# Shaping a minibinder against a bacterial HEPN domain protein

The starting design is a 67-residue helical minibinder set against a bacterial HEPN domain-containing protein. All structures and binding effects described here are computed, not measured.

Target sequence: MEAKDFLEVAKRLLNSEDEADRRTSISRAYYAVFNQVKSFLANANIKLPKDAAGHEKAHQYLLNSGIQEARKLADALSNLRNNRNDADYELLSPKFPYDKKNCGLACFKAVQFFERFDKINRARVA

Starting binder sequence: MSPDELEREAKEALRRAAERGLPDAAANLYLAIYFLRVAREEGDVSEARRIVERRLRIARERLRELE

The predicted pose of the binder on its target:
């Protein structure tokens, strides 16, 4: 199983007539991009902590790199994490609408994340 | 140091830092190496070289502290 398999789940669910499926699409979109960062680091034997610390470290490594492209990835990761938190936990007072348009935009952010991140994968150490 | 030599030294230090349990130093080097490779394709390596050199110096210091 690869990180982009979560993105394919997100794509299948983003147009569902069921809001729970659309919310799940956003959650899967975040986990796709997070697991891509985790896999990228694992290729160099770099392990993230478990739980919330691992999500924060993934964000911090990208943000604090001094690299403009990595900062863009960090911003996308943070935004999608916030979307996932809202989608998973804010049942009655969500911060944004879970219509097909907004879920599609979240999935599109994840697609762009993967496209930008493919350039990073070319720098892998053997 | 040439970009080729710098990249080779940075990759070696990266491998050592990951093996010796220095994930922050390893991650910072790994991202810096990526930036250098992208900058080389775009034809302006000045900033990327500086970042890699800094991360390499830090990683080597951390590795020496483990001796």
């Amino acid at each position: 199983m690869e990180a982009k398999d979560f993105l394919e789940v997100a794509k299948r669910l983003l147009n569902s007539e069921d809001e729970a499926d659309r919310r799940t699409s956003i959650s899967r979109a975040y986990y796709a991009v997070f697991n891509q960062v985790k896999s990228f680091l694992a290729n160099a034997n770099i392990k993230l902590p478990k739980d919330a610390a691992g999500h924060e470290k993934a964000h911090q490594y990208l943000l604090n790199s001094g690299i403009q492209e990595a900062r863009k990835l960090a911003d996308a990761l943070s935004n999608l994490r916030n979307n996932r938190n809202d989608a998973d936990y804010e049942l009655l007072s969500p911060k944004f609408p879970y219509d097909k348009k907004n879920c599609g935009l979240a999935c599109f952010k994840a697609v762009q994340f993967f496209e930008r991140f493919d350039k990073i994968n070319r720098a892998r150490v053997a | 140091m040439s970009p080729d030599e710098l990249e080779r030294e940075a990759k070696e230090a990266l491998r050592r830092a990951a093996e010796r349990g220095l994930p922050d130093a390893a991650a910072n080097l790994y991202l810096a190496i990526y930036f250098l490779r992208v900058a080389r394709e775009e034809g302006d390596v000045s900033e990327a070289r500086r970042i890699v050199e800094r991360r390499l110096r830090i990683a080597r210091e951390r590795l020496r502290e483990l001796e």

The binder's second helix makes most of the contact, lying across target F40, I46, Y61, I67 and I120, with its D24 forming a salt bridge to target K57. The first helix meets target A44 and N45, while R55 in the third hydrogen-bonds to the backbone of target N64. Each candidate makes replacements in the running best, initially this design, and is compared with it.

## L31I

Binder L31, in the second helix, rests against target F40, Y61, L62 and S65. How does isoleucine fare here?

Computed binding goes up, and L31I enters the running best. I31 keeps these neighbors except target F40. Its branch near the backbone may suit this largely nonpolar surface, though the contacts do not explain the gain.

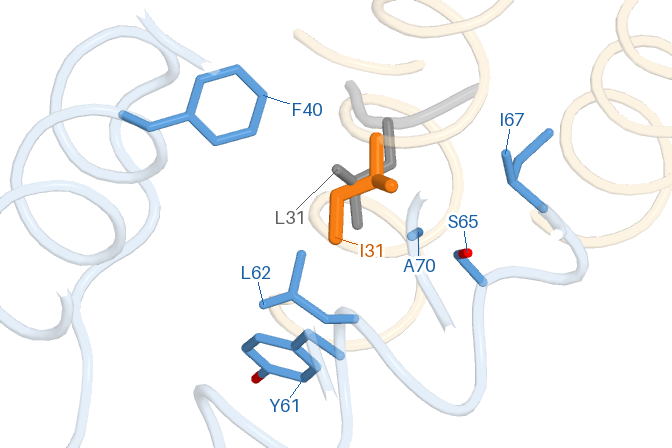
L31I is shown near target F40, Y61, L62 and S65, with the old side chain gray, the new one orange and target residues blue. Only one of the repeated predictions is pictured each time, with dashes for its possible hydrogen bonds; a bond that most other predictions lack is treated as absent in the text.

## Y30F

Binder Y30 lies among target F40, L41, A44 and I46 and hydrogen-bonds to the F40 backbone. What does removing its hydroxyl do?

The candidate ranks far lower and is dropped. It has no reliably modelled position on the target, suggesting that the hydroxyl helps locate the ring.

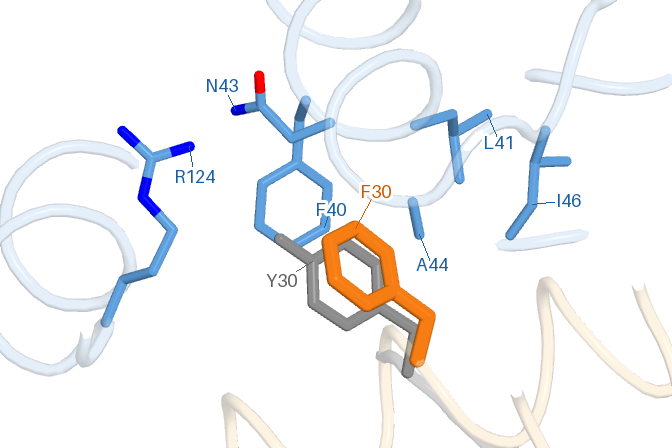
Y30F appears beside target F40, L41, A44 and I46.

## A18V/F35Y

Binder A18, in the first helix, touches target N45, while binder F35, in the second, meets target I67, E69 and A70. What happens when both grow slightly?

Computed binding rises sharply, and both replacements are kept. V18 still touches target N45 and Y35 retains only target I67, while binder Y30 loses its hydrogen bond. The contacts offer no clear explanation, and neither replacement can be credited alone.

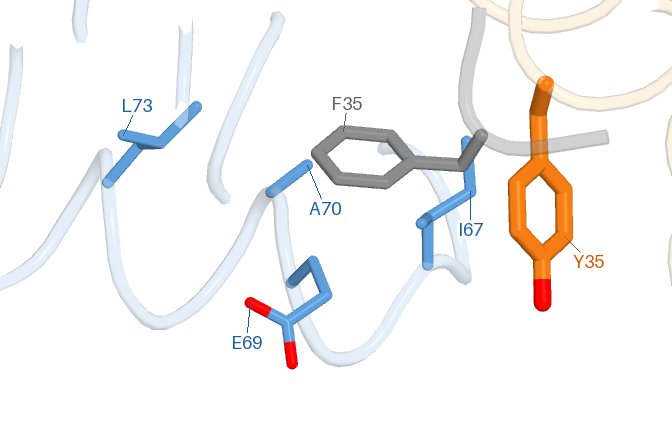
F35Y is drawn with target I67, E69 and A70.

## N28H/E47Q

Binder N28 grazes target Y61, and binder E47, in the third helix, grazes target G66. How do histidine and glutamine compare?

The ranking is about level, so the running best stands. H28 reaches target Y61 and N64 and Q47 stays peripheral, while binder A27 loses target I46. Gains and losses may cancel.

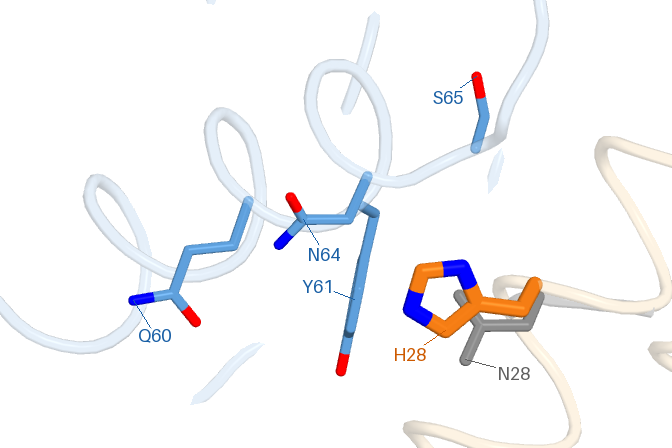
N28H is shown near target Y61 and N64.

## Y30F in the A18V/L31I/F35Y background

Binder Y30 now touches target F40, L41, A44 and I46 without its backbone hydrogen bond. What does phenylalanine do in this setting?

It is predicted to bind far worse, again without a dependable pose, and Y30 stays. The hydroxyl seems to matter even when that bond is absent from the model, so the bond cannot be the whole explanation.

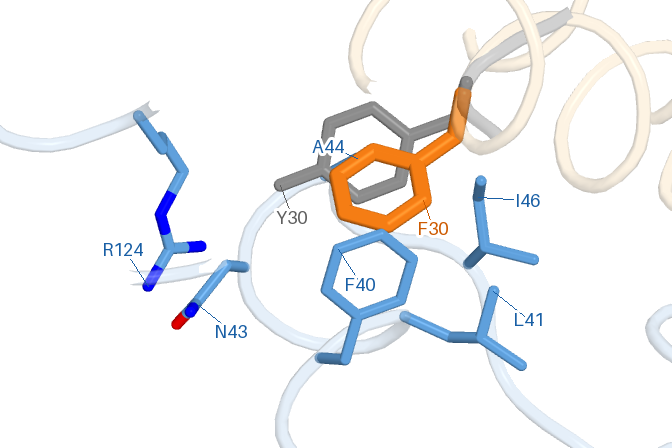
The Y30F variant is overlaid on the earlier design's pose beside target F40, L41, A44 and I46.

## V18R

Binder V18 sits against target N45. What comes of a long, positively charged side chain here?

Computed binding goes down, and valine remains. R18 keeps target N45, adds I46 and hydrogen-bonds to the A44 backbone. These contacts may not repay the cost of restraining and partly burying a flexible, charged group.

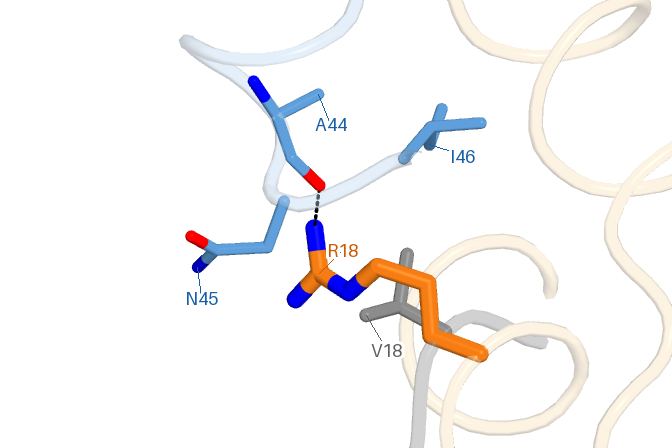
V18R appears with target A44, N45 and I46.

## I31L/Y35I

Binder I31 touches target Y61, and binder Y35 touches target I67. How does restoring leucine while replacing the ring with isoleucine turn out?

This pair ranks far lower and is discarded. L31 meets target F40, Y61, S65 and I67, and I35 keeps I67. Undoing L31I and losing the ring could both contribute, despite the broader contact.

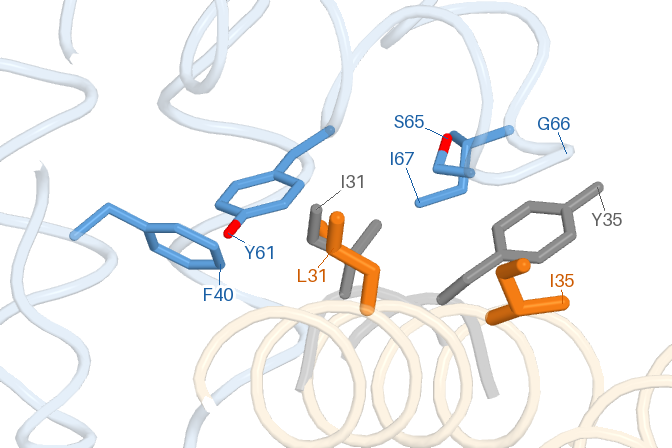
I31L/Y35I is shown against target F40, Y61, S65 and I67.

## A27L

Binder A27, in the second helix, faces target I46 and Y61. What does a larger nonpolar side chain do?

Computed binding falls steeply, so alanine stays. No trustworthy pose emerges, probably because leucine needs more room than this close approach allows.

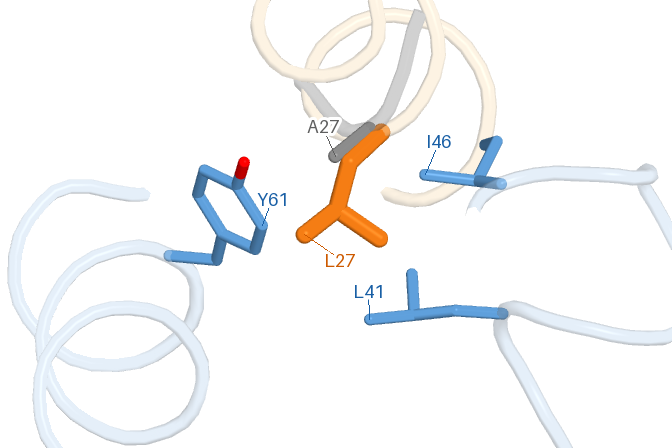
The A27L variant is placed on the earlier design's pose near target L41, I46 and Y61.

## L14W

Binder L14, in the first helix, only brushes target I46. How does tryptophan fare?

The candidate is predicted to bind far worse and is set aside. W14 touches target A44 and hydrogen-bonds to its backbone, but binder V18, A27 and Y30 lose target N45, I46 and L41, respectively. The bulky ring may wedge its neighbors away.

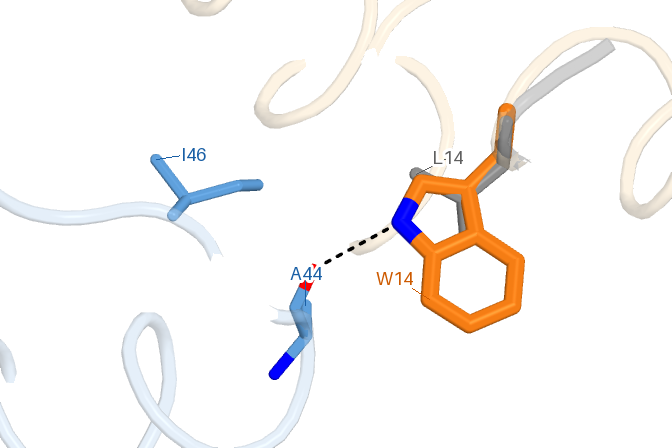
L14W is drawn beside target A44 and I46.

## A27Y

Binder A27 still lies against target I46 and Y61. What follows from an aromatic ring here?

The ranking drops far below the running best, which is retained. As with leucine, the binder cannot be placed with confidence, again suggesting crowding.

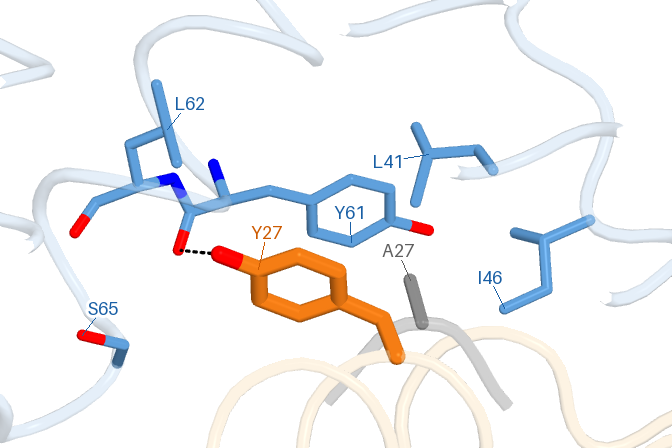
A27Y is shown among target L41, I46, Y61 and L62.

## E41D/E47Y

Binder E41, in the second helix, touches target A123, while binder E47 skims target G66. What is the effect of shortening one and making the other aromatic?

Computed binding declines, and neither is kept. D41 has no lasting target contact, whereas Y47 hydrogen-bonds to the backbone of target G66 and binder I51 gains target G66 and I67. Either replacement could be responsible.

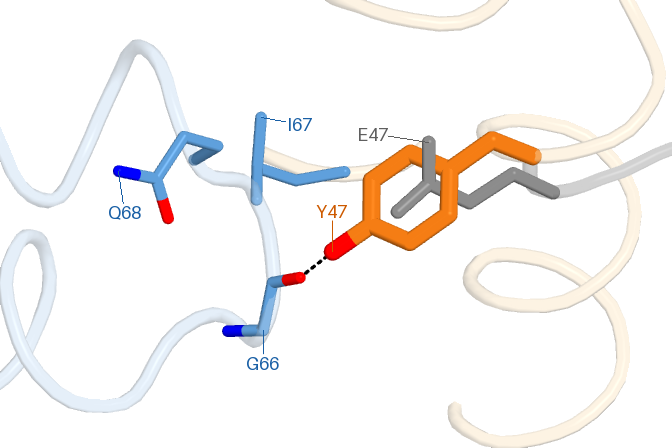
E47Y appears near target G66, I67 and Q68.

## Y34Q

Binder Y34, in the second helix, leans on target F40 and R124. How does a slimmer, polar side chain compare?

It is predicted to bind better, and Y34Q joins the running best. Q34 keeps target F40 and hydrogen-bonds to target N121, while binder I31, Y35 and V38 gain target F40, I120 and K119, respectively. The amide probably suits this polar loop and lets the helix settle closer.

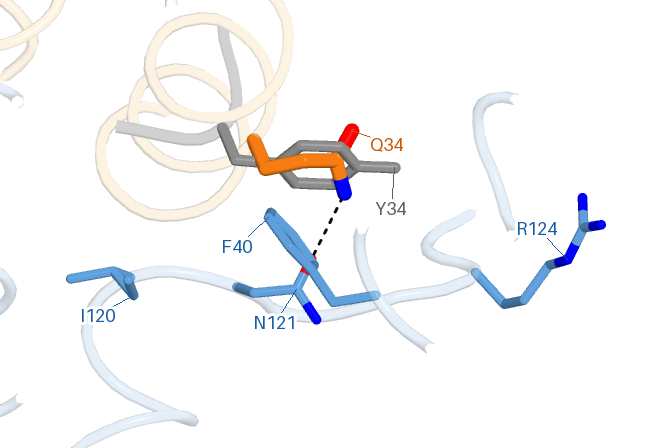
Y34Q is shown with target F40, I120, N121 and R124.

## D24E/Y35I

Binder D24 forms a salt bridge with target K57 and a hydrogen bond with target Y61. Binder Y35 touches target I67 and I120, and its backbone hydrogen-bonds to that of I120. What happens with a longer acid and no ring?

Computed binding drops heavily, and the pair is rejected. E24 still touches target Y61 but trades its polar links for a hydrogen bond to target N64. I35 keeps both neighbors but loses the backbone bond. Damage at either position could explain the fall.

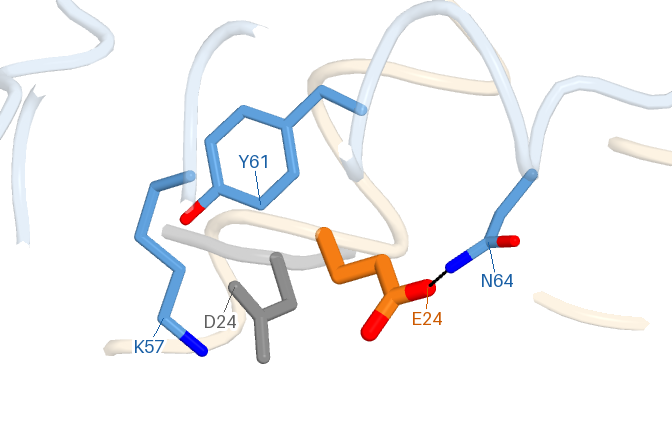
D24E is drawn near target K57, Y61 and N64.

## E41D

Binder E41 now lies against target R122 and forms a salt bridge with it. What does shortening it alone do?

Computed binding is essentially unchanged, and E41 stays. D41 keeps the salt bridge, so either acid seems adequate. This casts suspicion on E47Y in the earlier pair, although the background differed.

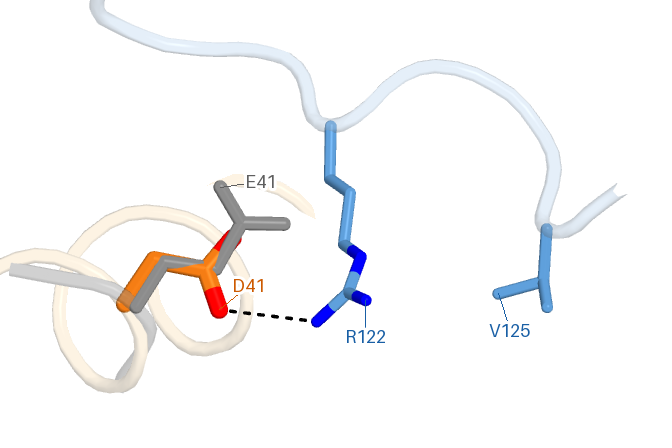
E41D appears beside target R122 and V125.

## D24T/A26D

Binder D24 engages target K57 and Y61, and binder A26 touches target I46. How does moving the negative charge along the helix play out?

The candidate ranks far lower and is not carried forward. T24 hardly reaches either partner, while D26 sits against target I46. Losing a salt bridge and putting charge on a nonpolar surface are both plausible costs.

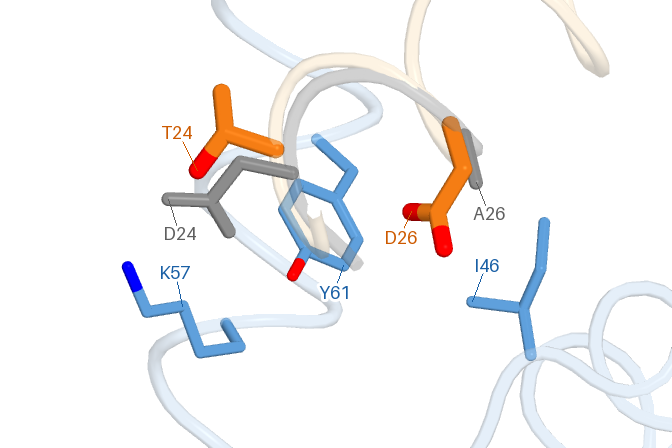
D24T/A26D is shown with target I46, K57 and Y61.

## Y35K

Binder Y35 contacts target I67 and I120, with a backbone hydrogen bond to the latter. What does lysine make of this position?

Predicted binding is worse, so tyrosine is retained. K35 keeps target I67 and forms a salt bridge with target E69, but loses I120, and binder Q34 loses its hydrogen bond to target N121. A broad ring probably supports this region better than a charge pair.

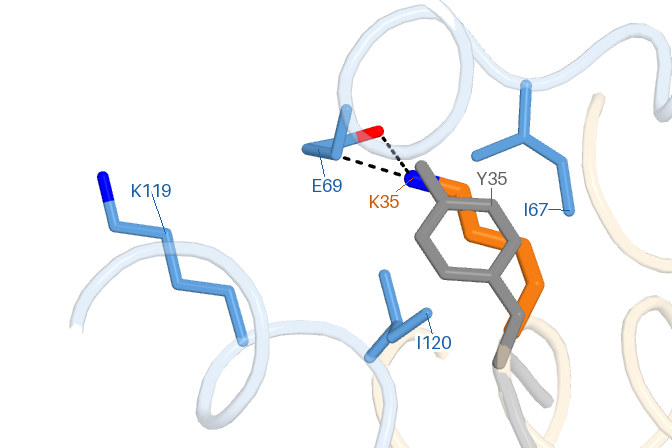
Y35K is drawn among target I67, E69 and I120.

## A26G

Binder A26 presents its methyl group to target I46. What happens without it?

The candidate ranks about the same, leaving the running best unchanged. G26 scarcely meets target I46, and binder Y30 loses that contact too. The methyl apparently contributes little.

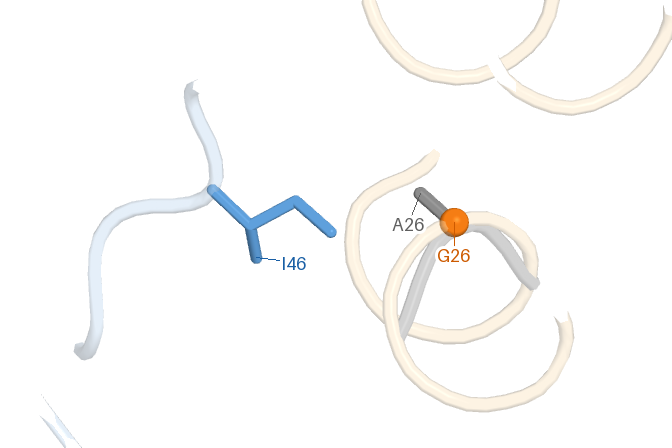
A26G appears next to target I46.

## V38A

Binder V38, in the second helix, touches target K119, I120, N121 and R122. How does trimming it affect the prediction?

Computed binding holds roughly steady, and V38 remains. A38 keeps only target I120, and binder E42 loses its salt bridge to target R122. These edge contacts seem dispensable, perhaps because they are exposed to water.

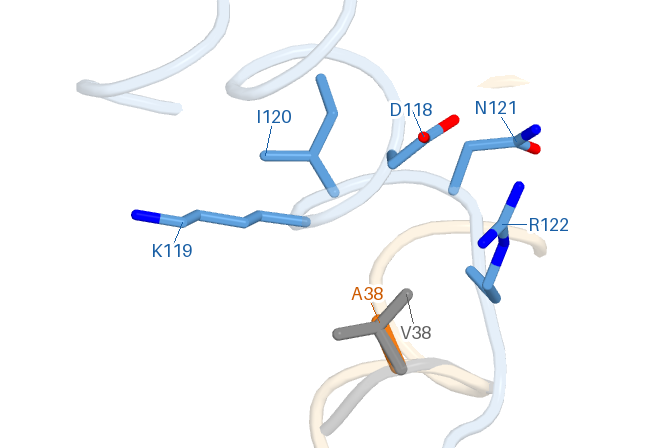
V38A is shown beside target K119, I120, N121 and R122.

## A27W

Binder A27 sits close to target I46 and Y61. What does tryptophan do here?

It is predicted to bind far worse and is discarded. The binder adopts a different pose, with W27 among target F40, L62, I67 and I120, and hydrogen-bonded to target N121. As with leucine and tyrosine, the original arrangement probably lacks room.

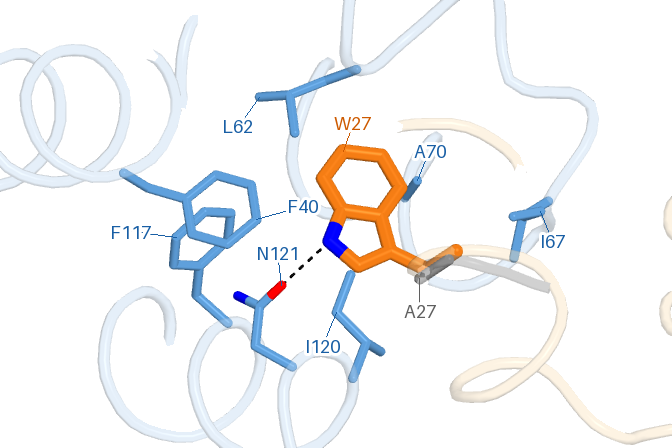
A27W is shown near target F40, L62, I67, I120 and N121, with the old binder overlaid on the new pose.

## What the target favors

The best design overall carries A18V/L31I/Y34Q/F35Y. It ranks far higher than the start, and its interface is predicted with confidence.

Final binder sequence: MSPDELEREAKEALRRAVERGLPDAAANLYIAIQYLRVAREEGDVSEARRIVERRLRIARERLRELE

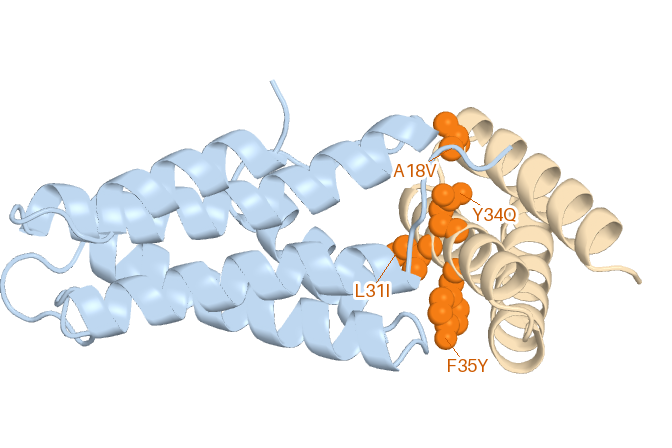
The whole final complex shows the target in pale blue, the binder in pale orange and side chains that differ from the start as orange spheres.

The predictions favor an interface carried by the binder's second helix. They prefer small alanine at 27 against target I46 and Y61, tyrosine with its hydroxyl at 30 beside target F40, and isoleucine at 31 near target F40 and Y61. Glutamine at 34 suits target N121, and tyrosine at 35 spans target I67 and I120. Aspartate at 24, facing target K57 and Y61, appears worth keeping, though it is only replaced in pairs. Valine outranks arginine at binder position 18.

Binder positions 26, 38 and 41 tolerate the smaller residues tried. The predictions argue against bulk at 14 or 27, phenylalanine at 30 and positive charge at 18 or 35. A new hydrogen bond or salt bridge is not enough to improve computed binding, especially when existing contacts are lost.